# Nanobody edits against a Methylobacterium DUF6883 domain-containing protein

The site on this Methylobacterium DUF6883 domain-containing protein posed a mixed chemical problem. Valines, prolines and aromatic rings lay among lysines and arginines, so a binder had to cover nonpolar surface while accommodating positive charges that are costly to take out of water. All structures were computer models, and the effects on binding were predicted from them rather than measured.

Target sequence: MNPAKIVGYLLNLHHALGGPKAQFFLAFGFSVSDPETLGRAILDHAVPDHFAGRVVGKAGDIRLVYAGPIRTPDGRNPRIRTVWLAEAHNTARFITAYPDR

Starting nanobody (VHH): QVQLVESGGGLVQAGDSLTLSCAASGRTSSIHTMGWFRQHPGKEREFVASIDLNSGFTYYADSVKGRFTISRDDVKNMVYLQMNSLKPEDTAVYYCAAAGYAADIDDADDYYYWGQGTQVTVSS

Predicted starting complex, target first:
Amino acid sequence: MNPAKIVGYLLNLHHALGGPKAQFFLAFGFSVSDPETLGRAILDHAVPDHFAGRVVGKAGDIRLVYAGPIRTPDGRNPRIRTVWLAEAHNTARFITAYPDR
Amino acid sequence: QVQLVESGGGLVQAGDSLTLSCAASGRTSSIHTMGWFRQHPGKEREFVASIDLNSGFTYYADSVKGRFTISRDDVKNMVYLQMNSLKPEDTAVYYCAAAGYAADIDDADDYYYWGQGTQVTVSS
């Protein structure tokens, strides 16, 4: 999928905050009591300037990778990668995020 | 093309500590994440811990957080799992696994390479 054709980025906050993924975000000042702030930060990270490429996943699915700083409540704004599943109707669904370094 | 070999499993008593090791060989430049999964008798594999090989950041399942520590030795291409305060419910086959770029860290289906598994048995 060409990233320029993506018309929507979908984020399930339960998935983004589930289990081990939450550990990273809580360390930078995000809170479980304000999940919308994390959701906005993840969505705002997936901008054209951060696009780092596409990868074919193990199951043959197409994954879009963005790399760049994420705005965090504590202002440290670490570099991260966000990974998105390319889906039908030119949408991308959030899979995971991790530190970029 | 990547081979993973676990060692260090065994029979221990509740409260004991145990260290598992995973040696990686072959085309290791293709791996980005290494981790541990475990499989209880009759259950699906479940995530235990992982480490991002670029940043060193570590992730843990809630059930082991504070008791288990994952670490690495980049010179030896080794990953370790230090298991402290073991409980009978930690009894499982432990698998070392490796994934490439863009894997979801706690999703076993995203891991390309798997070791043979090593049995850990914790008796009361």

Residues were numbered sequentially along each chain, not by an antibody scheme. The nanobody's CDR3 made most of the starting contacts, reaching target K21, V55, R63 and R81, among others. CDR1 met target Y98, CDR2 lay against target F24, P99 and R101, and the framework touched target P20 and Q23. Each mutant carried two edits to the nanobody and was compared with the baseline, the best design up to that point.

1. Y101->W and A102->Q enlarged neighbouring CDR3 residues. Y101 had rested on target V55, V65 and R81, and A102 on target V55 and V83, with a backbone hydrogen bond to R63. Predicted affinity was far lower. The mutant could not be placed reliably on the target, possibly because the larger side chains crowded the valine patch.

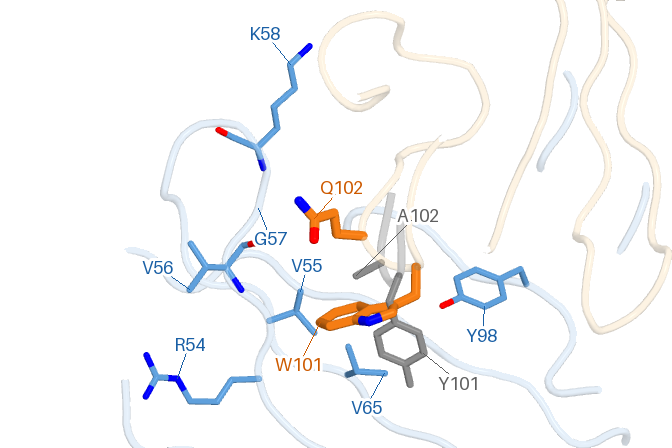
Y101->W and A102->Q are laid onto the baseline pose near target V55, V65 and Y98, with old side chains gray, new ones orange and target residues blue. Dashes in these pictures mark polar contacts in a single prediction; the discussion ignores those that don't recur across predictions.

2. Y101->D put a short acid in place of the ring beside target V55, V65 and R81, while D104->L replaced a CDR3 residue that formed a salt bridge with target K21 and touched I95. The mutant scored far below the baseline and gave no dependable pose. Leaving target K21 without one of its acidic partners may have contributed.

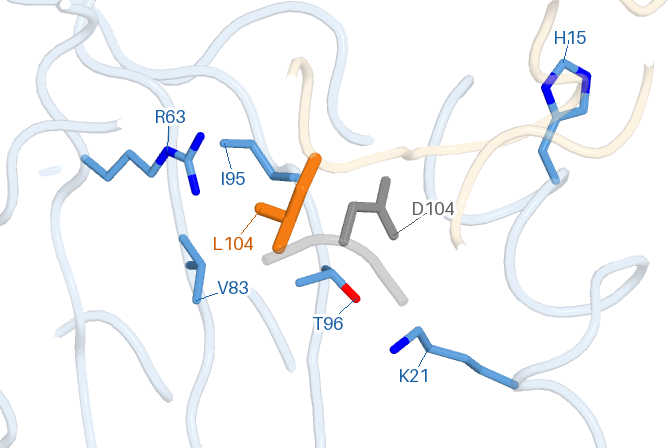
D104->L is shown with target K21, I95 and T96.

3. D109->Y and D110->P removed two CDR3 acids, the first grazing target K58 and the second paired with target R63. Predicted affinity decreased sharply, and the binding geometry was uncertain. Proline could not have kept the salt bridge and may also have distorted the loop.

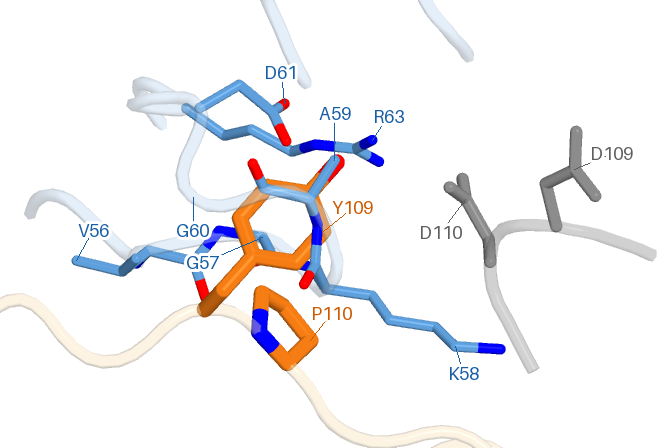
D109->Y and D110->P are overlaid on the baseline pose beside target K58 and R63.

4. F57->V shrank a CDR2 residue lying on target F24 and P99, and I105->V shortened a CDR3 residue touching target P20. This mutant was predicted to bind much more weakly. No reliable complex emerged, perhaps because both edits withdrew nonpolar surface from the interface.

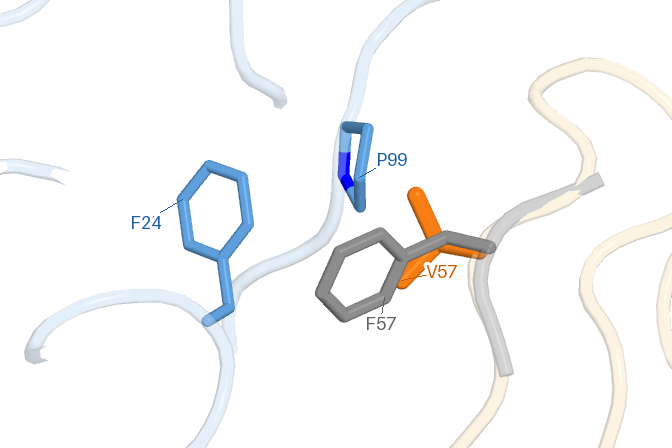
F57->V is placed on the baseline pose next to target F24 and P99.

5. G56->D added an acid at a CDR2 position with no consistent target contact, and F57->L replaced the ring against target F24 and P99. The pair was predicted to be very harmful, and the pose was unresolved. Leucine may have matched the target's rings poorly, or the loop may have needed glycine's flexibility.

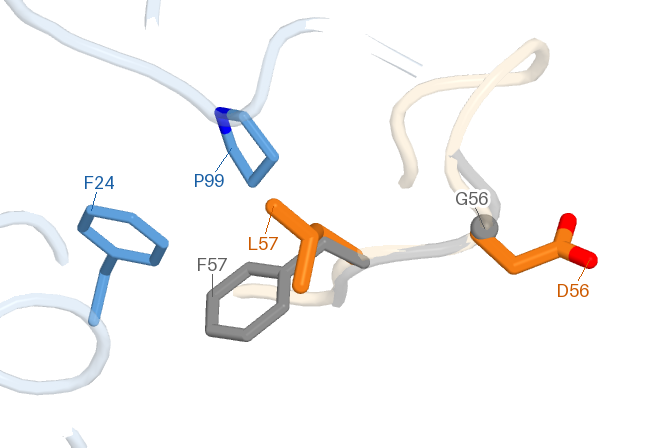
G56->D and F57->L are superimposed on the baseline pose near target F24 and P99.

6. D110->F replaced the partner of target R63, and Y111->S trimmed a CDR3 residue whose backbone hydrogen-bonded to target K58. Predicted affinity was much lower, with no trustworthy placement. Since a backbone bond does not require a particular side chain, the lost charge pair seemed the likelier cause.

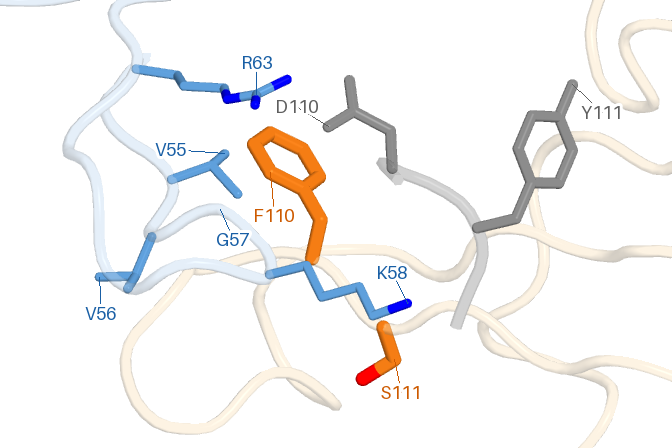
D110->F and Y111->S are drawn on the baseline pose with target K58 and R63.

7. F57->L and Y101->L exchanged two aromatic residues for leucine, one facing target F24 and P99, the other target V55, V65 and R81. The mutant scored well below the baseline, and its contacts could not be assigned. Hydrophobic character alone was apparently insufficient at one or both positions.

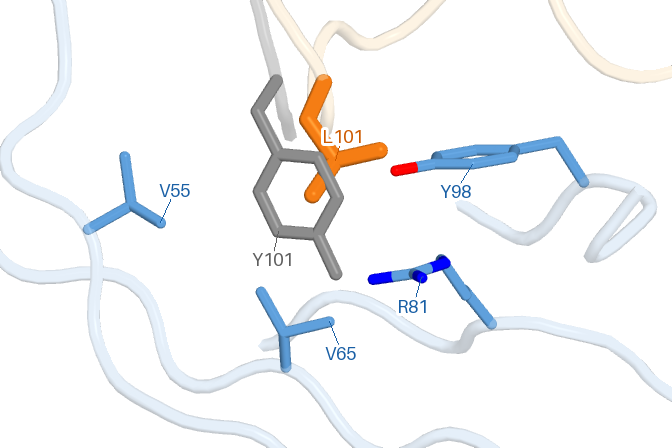
Y101->L is set on the baseline pose among target V55, V65, R81 and Y98.

8. H32->F altered the CDR1 contact with target Y98, and D104->H replaced the acid beside target K21 and I95. A large decrease in predicted affinity followed, without a settled pose. Histidine, being mostly neutral, probably could not stand in for a carboxylate next to lysine, although H32->F may also have mattered.

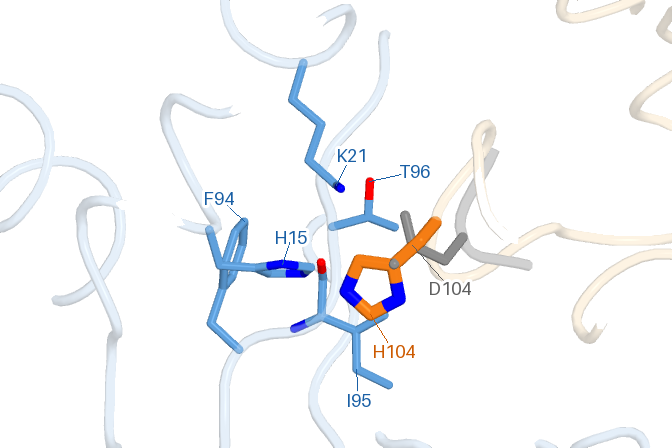
D104->H is laid onto the baseline pose near target K21, I95 and T96.

9. N54->S shortened a CDR2 residue touching target R101, and Y101->E put an acid in place of the ring on target V55, V65 and R81. Predicted affinity was higher, and both edits entered the baseline. E101 kept contact with target V55 and formed a salt bridge with R81, S54 only brushed target R101, and binder I105 gained contact with target K21. The new charge pair was a plausible source of the gain, though the edits were not tested separately.

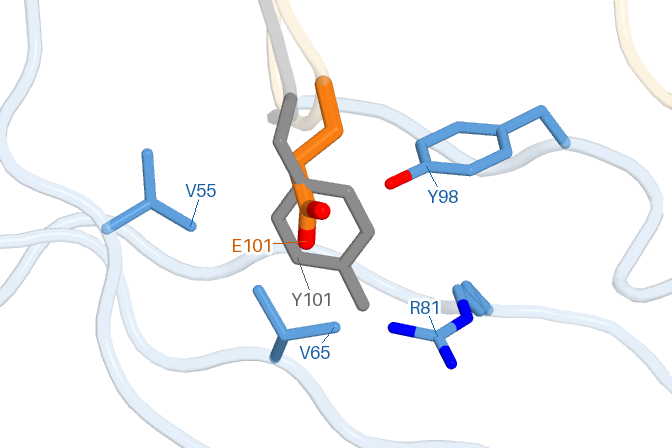
Y101->E is shown with target V55, V65, R81 and Y98.

10. A102->G removed the methyl group against target V55 and V83, and I105->W enlarged the residue on target P20 and K21. The mutant was predicted to bind more tightly and became the baseline. G102 gave up the valine contacts but kept backbone hydrogen bonds to target R63 and Y98. W105 still covered target P20 and K21 and added hydrogen bonds to T96 and the A97 backbone. Binder E101 settled against target R81 and Y98, and binder D104 bonded to target T96, while binder F57 and Y59 lost contact with target Q23 and P20, respectively. The indole's combination of broad surface and a hydrogen-bond donor probably helped, and glycine may have let the loop sit closer.

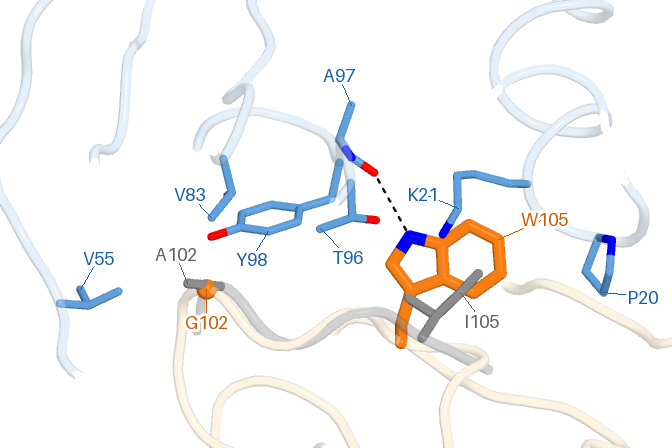
A102->G and I105->W appear with target P20, K21, V55, V83, T96 and A97.

11. G102->R placed a long cation where the backbone bonded to target R63 and Y98, and D106->G removed a CDR3 acid that touched target P20 and paired with K21. Predicted affinity decreased greatly, and no credible pose was found. Crowding, repulsion from the target's arginines and the missing salt bridge were all possible causes.

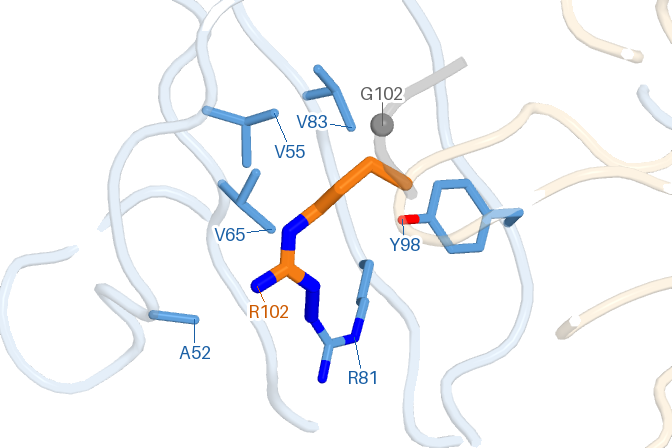
G102->R is shown among target V55, V65, R81 and V83.

12. H32->Y enlarged the residue on target Y98, and E101->P replaced the acid that paired with target R81 and hydrogen-bonded to Y98. The mutant scored below the baseline. Y32 made no persistent contact and P101 touched only target V55, suggesting a cost from the lost interactions with target R81 and Y98.

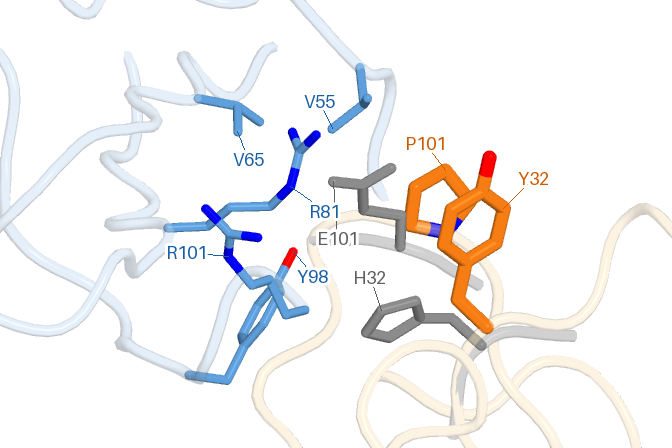
H32->Y and E101->P are shown near target V55, R81 and Y98.

13. F57->E put a charge at the contact with target F24 and P99. Y112->L replaced a CDR3 tyrosine that lay on target K58 and hydrogen-bonded to the V56 and G57 backbone. Together they were predicted to be highly harmful, leaving the pose undetermined. A carboxylate probably suited the nonpolar patch poorly.

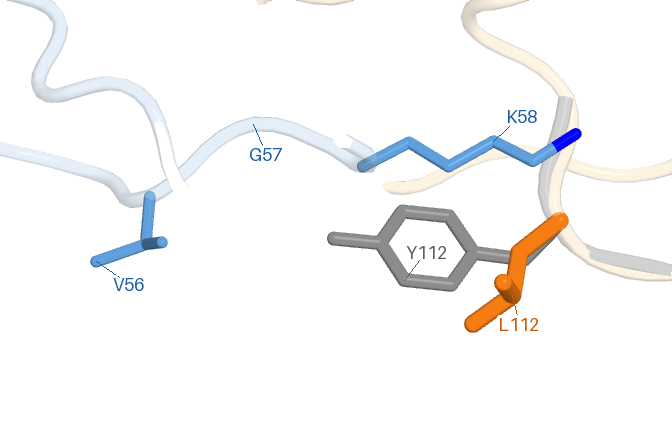
Y112->L is overlaid on the baseline pose beside target V56, G57 and K58.

14. G102->S added a small side chain where the backbone met target R63 and Y98, and D104->I replaced the acid that paired with target K21, touched I95 and bonded to T96. Predicted affinity was far lower, and no convincing complex formed in the models. Isoleucine could make neither polar interaction, which likely explained part of the loss.

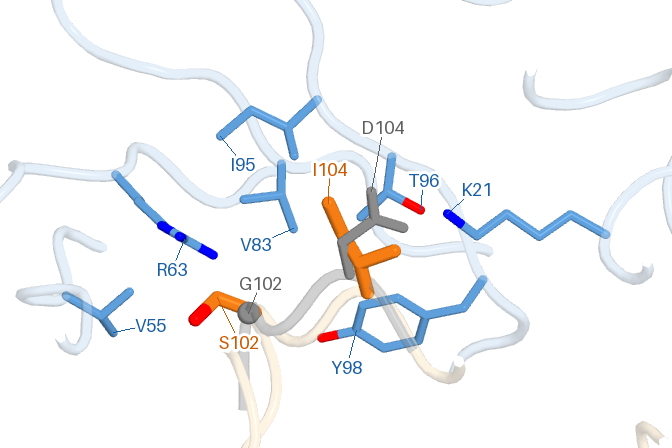
G102->S and D104->I appear with target K21, R63, T96 and Y98.

15. E101->P removed the acid engaging target R81 and Y98, and W105->I reversed the earlier edit beside target P20, K21, T96 and A97. The mutant was predicted to bind far more weakly. P101 only skimmed target V55 and Y98, and I105 touched just target P20. Binder D104 lost its hold on target T96, although binder Y59 regained target P20. The drop exceeded that of mutant 12, which shared E101->P, suggesting that tryptophan helped organize this part of the loop.

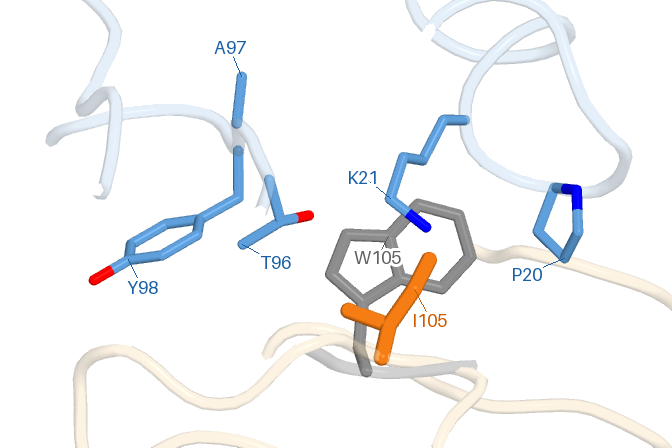
W105->I is shown with target P20, K21, T96 and A97.

16. Y111->Q and Y112->N replaced two tyrosines with amides. Y111 had bonded through its backbone to target K58, while Y112 lay on that lysine and bonded to the target backbone at V56 and G57. Predicted affinity increased, and both edits were carried forward. Q111 preserved the backbone bond, but N112 scarcely reached target K58. The contacts did not explain the gain.

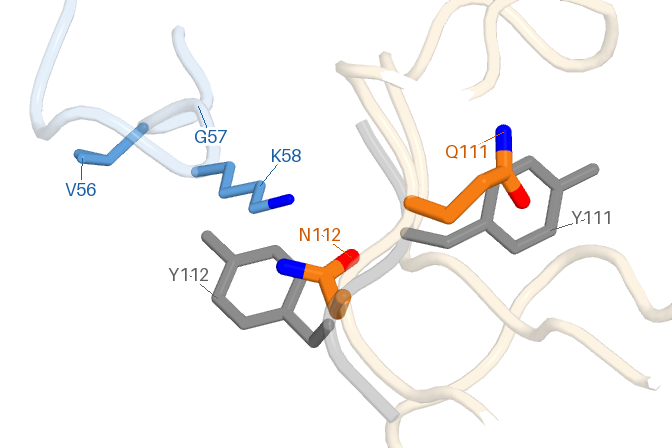
Y111->Q and Y112->N are shown beside target V56, G57 and K58.

17. D52->E and D110->E each lengthened an acid by one methylene group. D52, in CDR2, had lightly touched target Y98 and P99, and D110 had paired with target R63. The mutant scored far below the baseline. E52 pressed against target P99 and E110 kept the salt bridge, but binder D104 lost contact with target I95. The extra length may have shifted the loops, though these small changes hardly accounted for so large a drop.

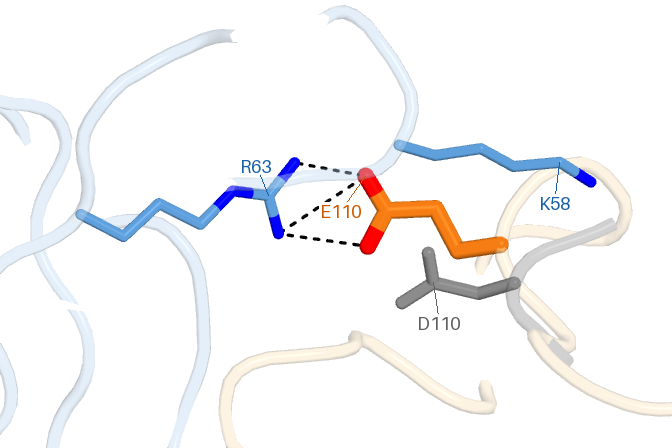
D110->E is shown with target K58 and R63.

18. H32->Y changed the residue on target Y98, and E101->L replaced the acid bound to target R81 and Y98. Predicted affinity was much lower. Y32 stayed against target Y98, and L101 contacted target V55, R81 and Y98 without the salt bridge or hydrogen bond. Nonpolar contact apparently did not repay those losses, although a cost from Y32 could not be excluded.

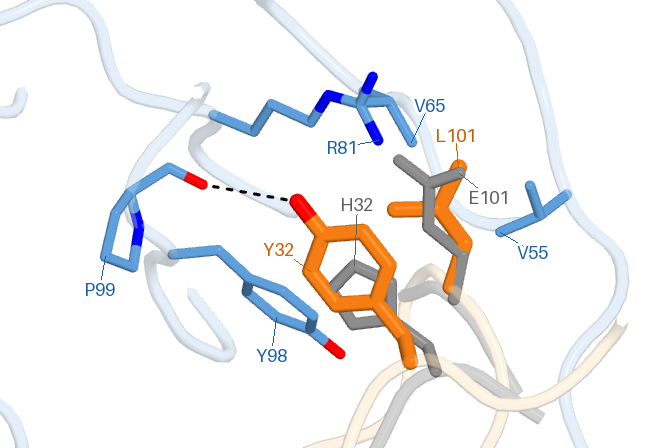
H32->Y and E101->L appear near target V55, R81 and Y98.

19. D52->F introduced a ring at a glancing contact with target Y98 and P99, and G102->S altered the residue whose backbone bonded to target R63 and Y98. The edits were predicted to be strongly harmful. F52 lay on target Y98, while S102 touched target V55 and R63 and kept only the R63 bond. Binder E101 no longer packed against target R81 and bonded to Y98 through its backbone instead of its side chain, and binder S55 left target P99. Added bulk at either position may have displaced these neighbours.

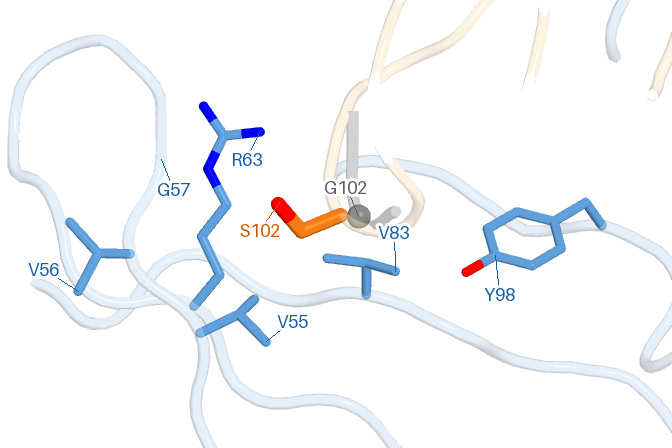
G102->S is shown among target V55, R63, V83 and Y98.

The best design was mutant 16, which carried N54->S, Y101->E, A102->G, I105->W, Y111->Q and Y112->N. Its predicted affinity was far higher than that of the starting nanobody, and its interface was modelled with confidence.

Final sequence: QVQLVESGGGLVQAGDSLTLSCAASGRTSSIHTMGWFRQHPGKEREFVASIDLSSGFTYYADSVKGRFTISRDDVKNMVYLQMNSLKPEDTAVYYCAAAGEGADWDDADDQNYWGQGTQVTVSS

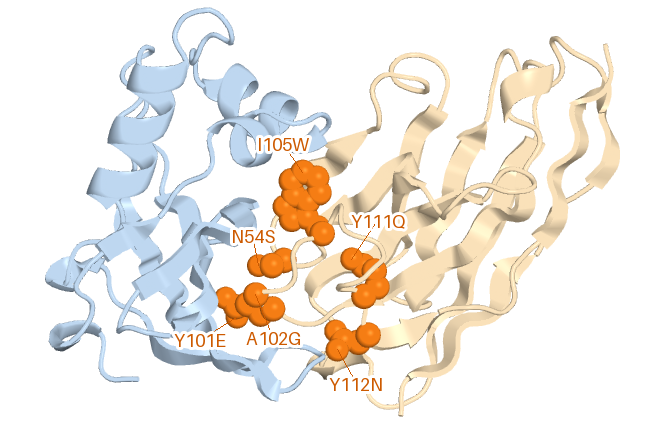
The whole final complex is shown with the target pale blue, the binder pale orange and the side chains that differ from the start as orange spheres.

The predictions favored an acidic CDR3 matched to the target's positive charges: E101 with target R81, D104 and D106 with target K21, and D110 with target R63. Within that loop they favored glycine at 102, bonding through its backbone to target R63 and Y98, and tryptophan at 105, covering target P20, K21 and Y98 while bonding to the A97 backbone. Outside it, the preferred design retained aromatic F57 on target F24 and P99 and H32 on target Y98, with a small polar S54 at target R101. Amides were acceptable at binder positions 111 and 112.

The predictions disfavored removing those four acids, replacing F57 with an aliphatic or charged residue, enlarging binder positions 32, 52 or 102, and shrinking position 105. Even lengthening D52 and D110 together, with charge preserved, was predicted to be very harmful. Because the edits came in pairs, these preferences were inferences from patterns across mutants, and no single edit was isolated as a cause.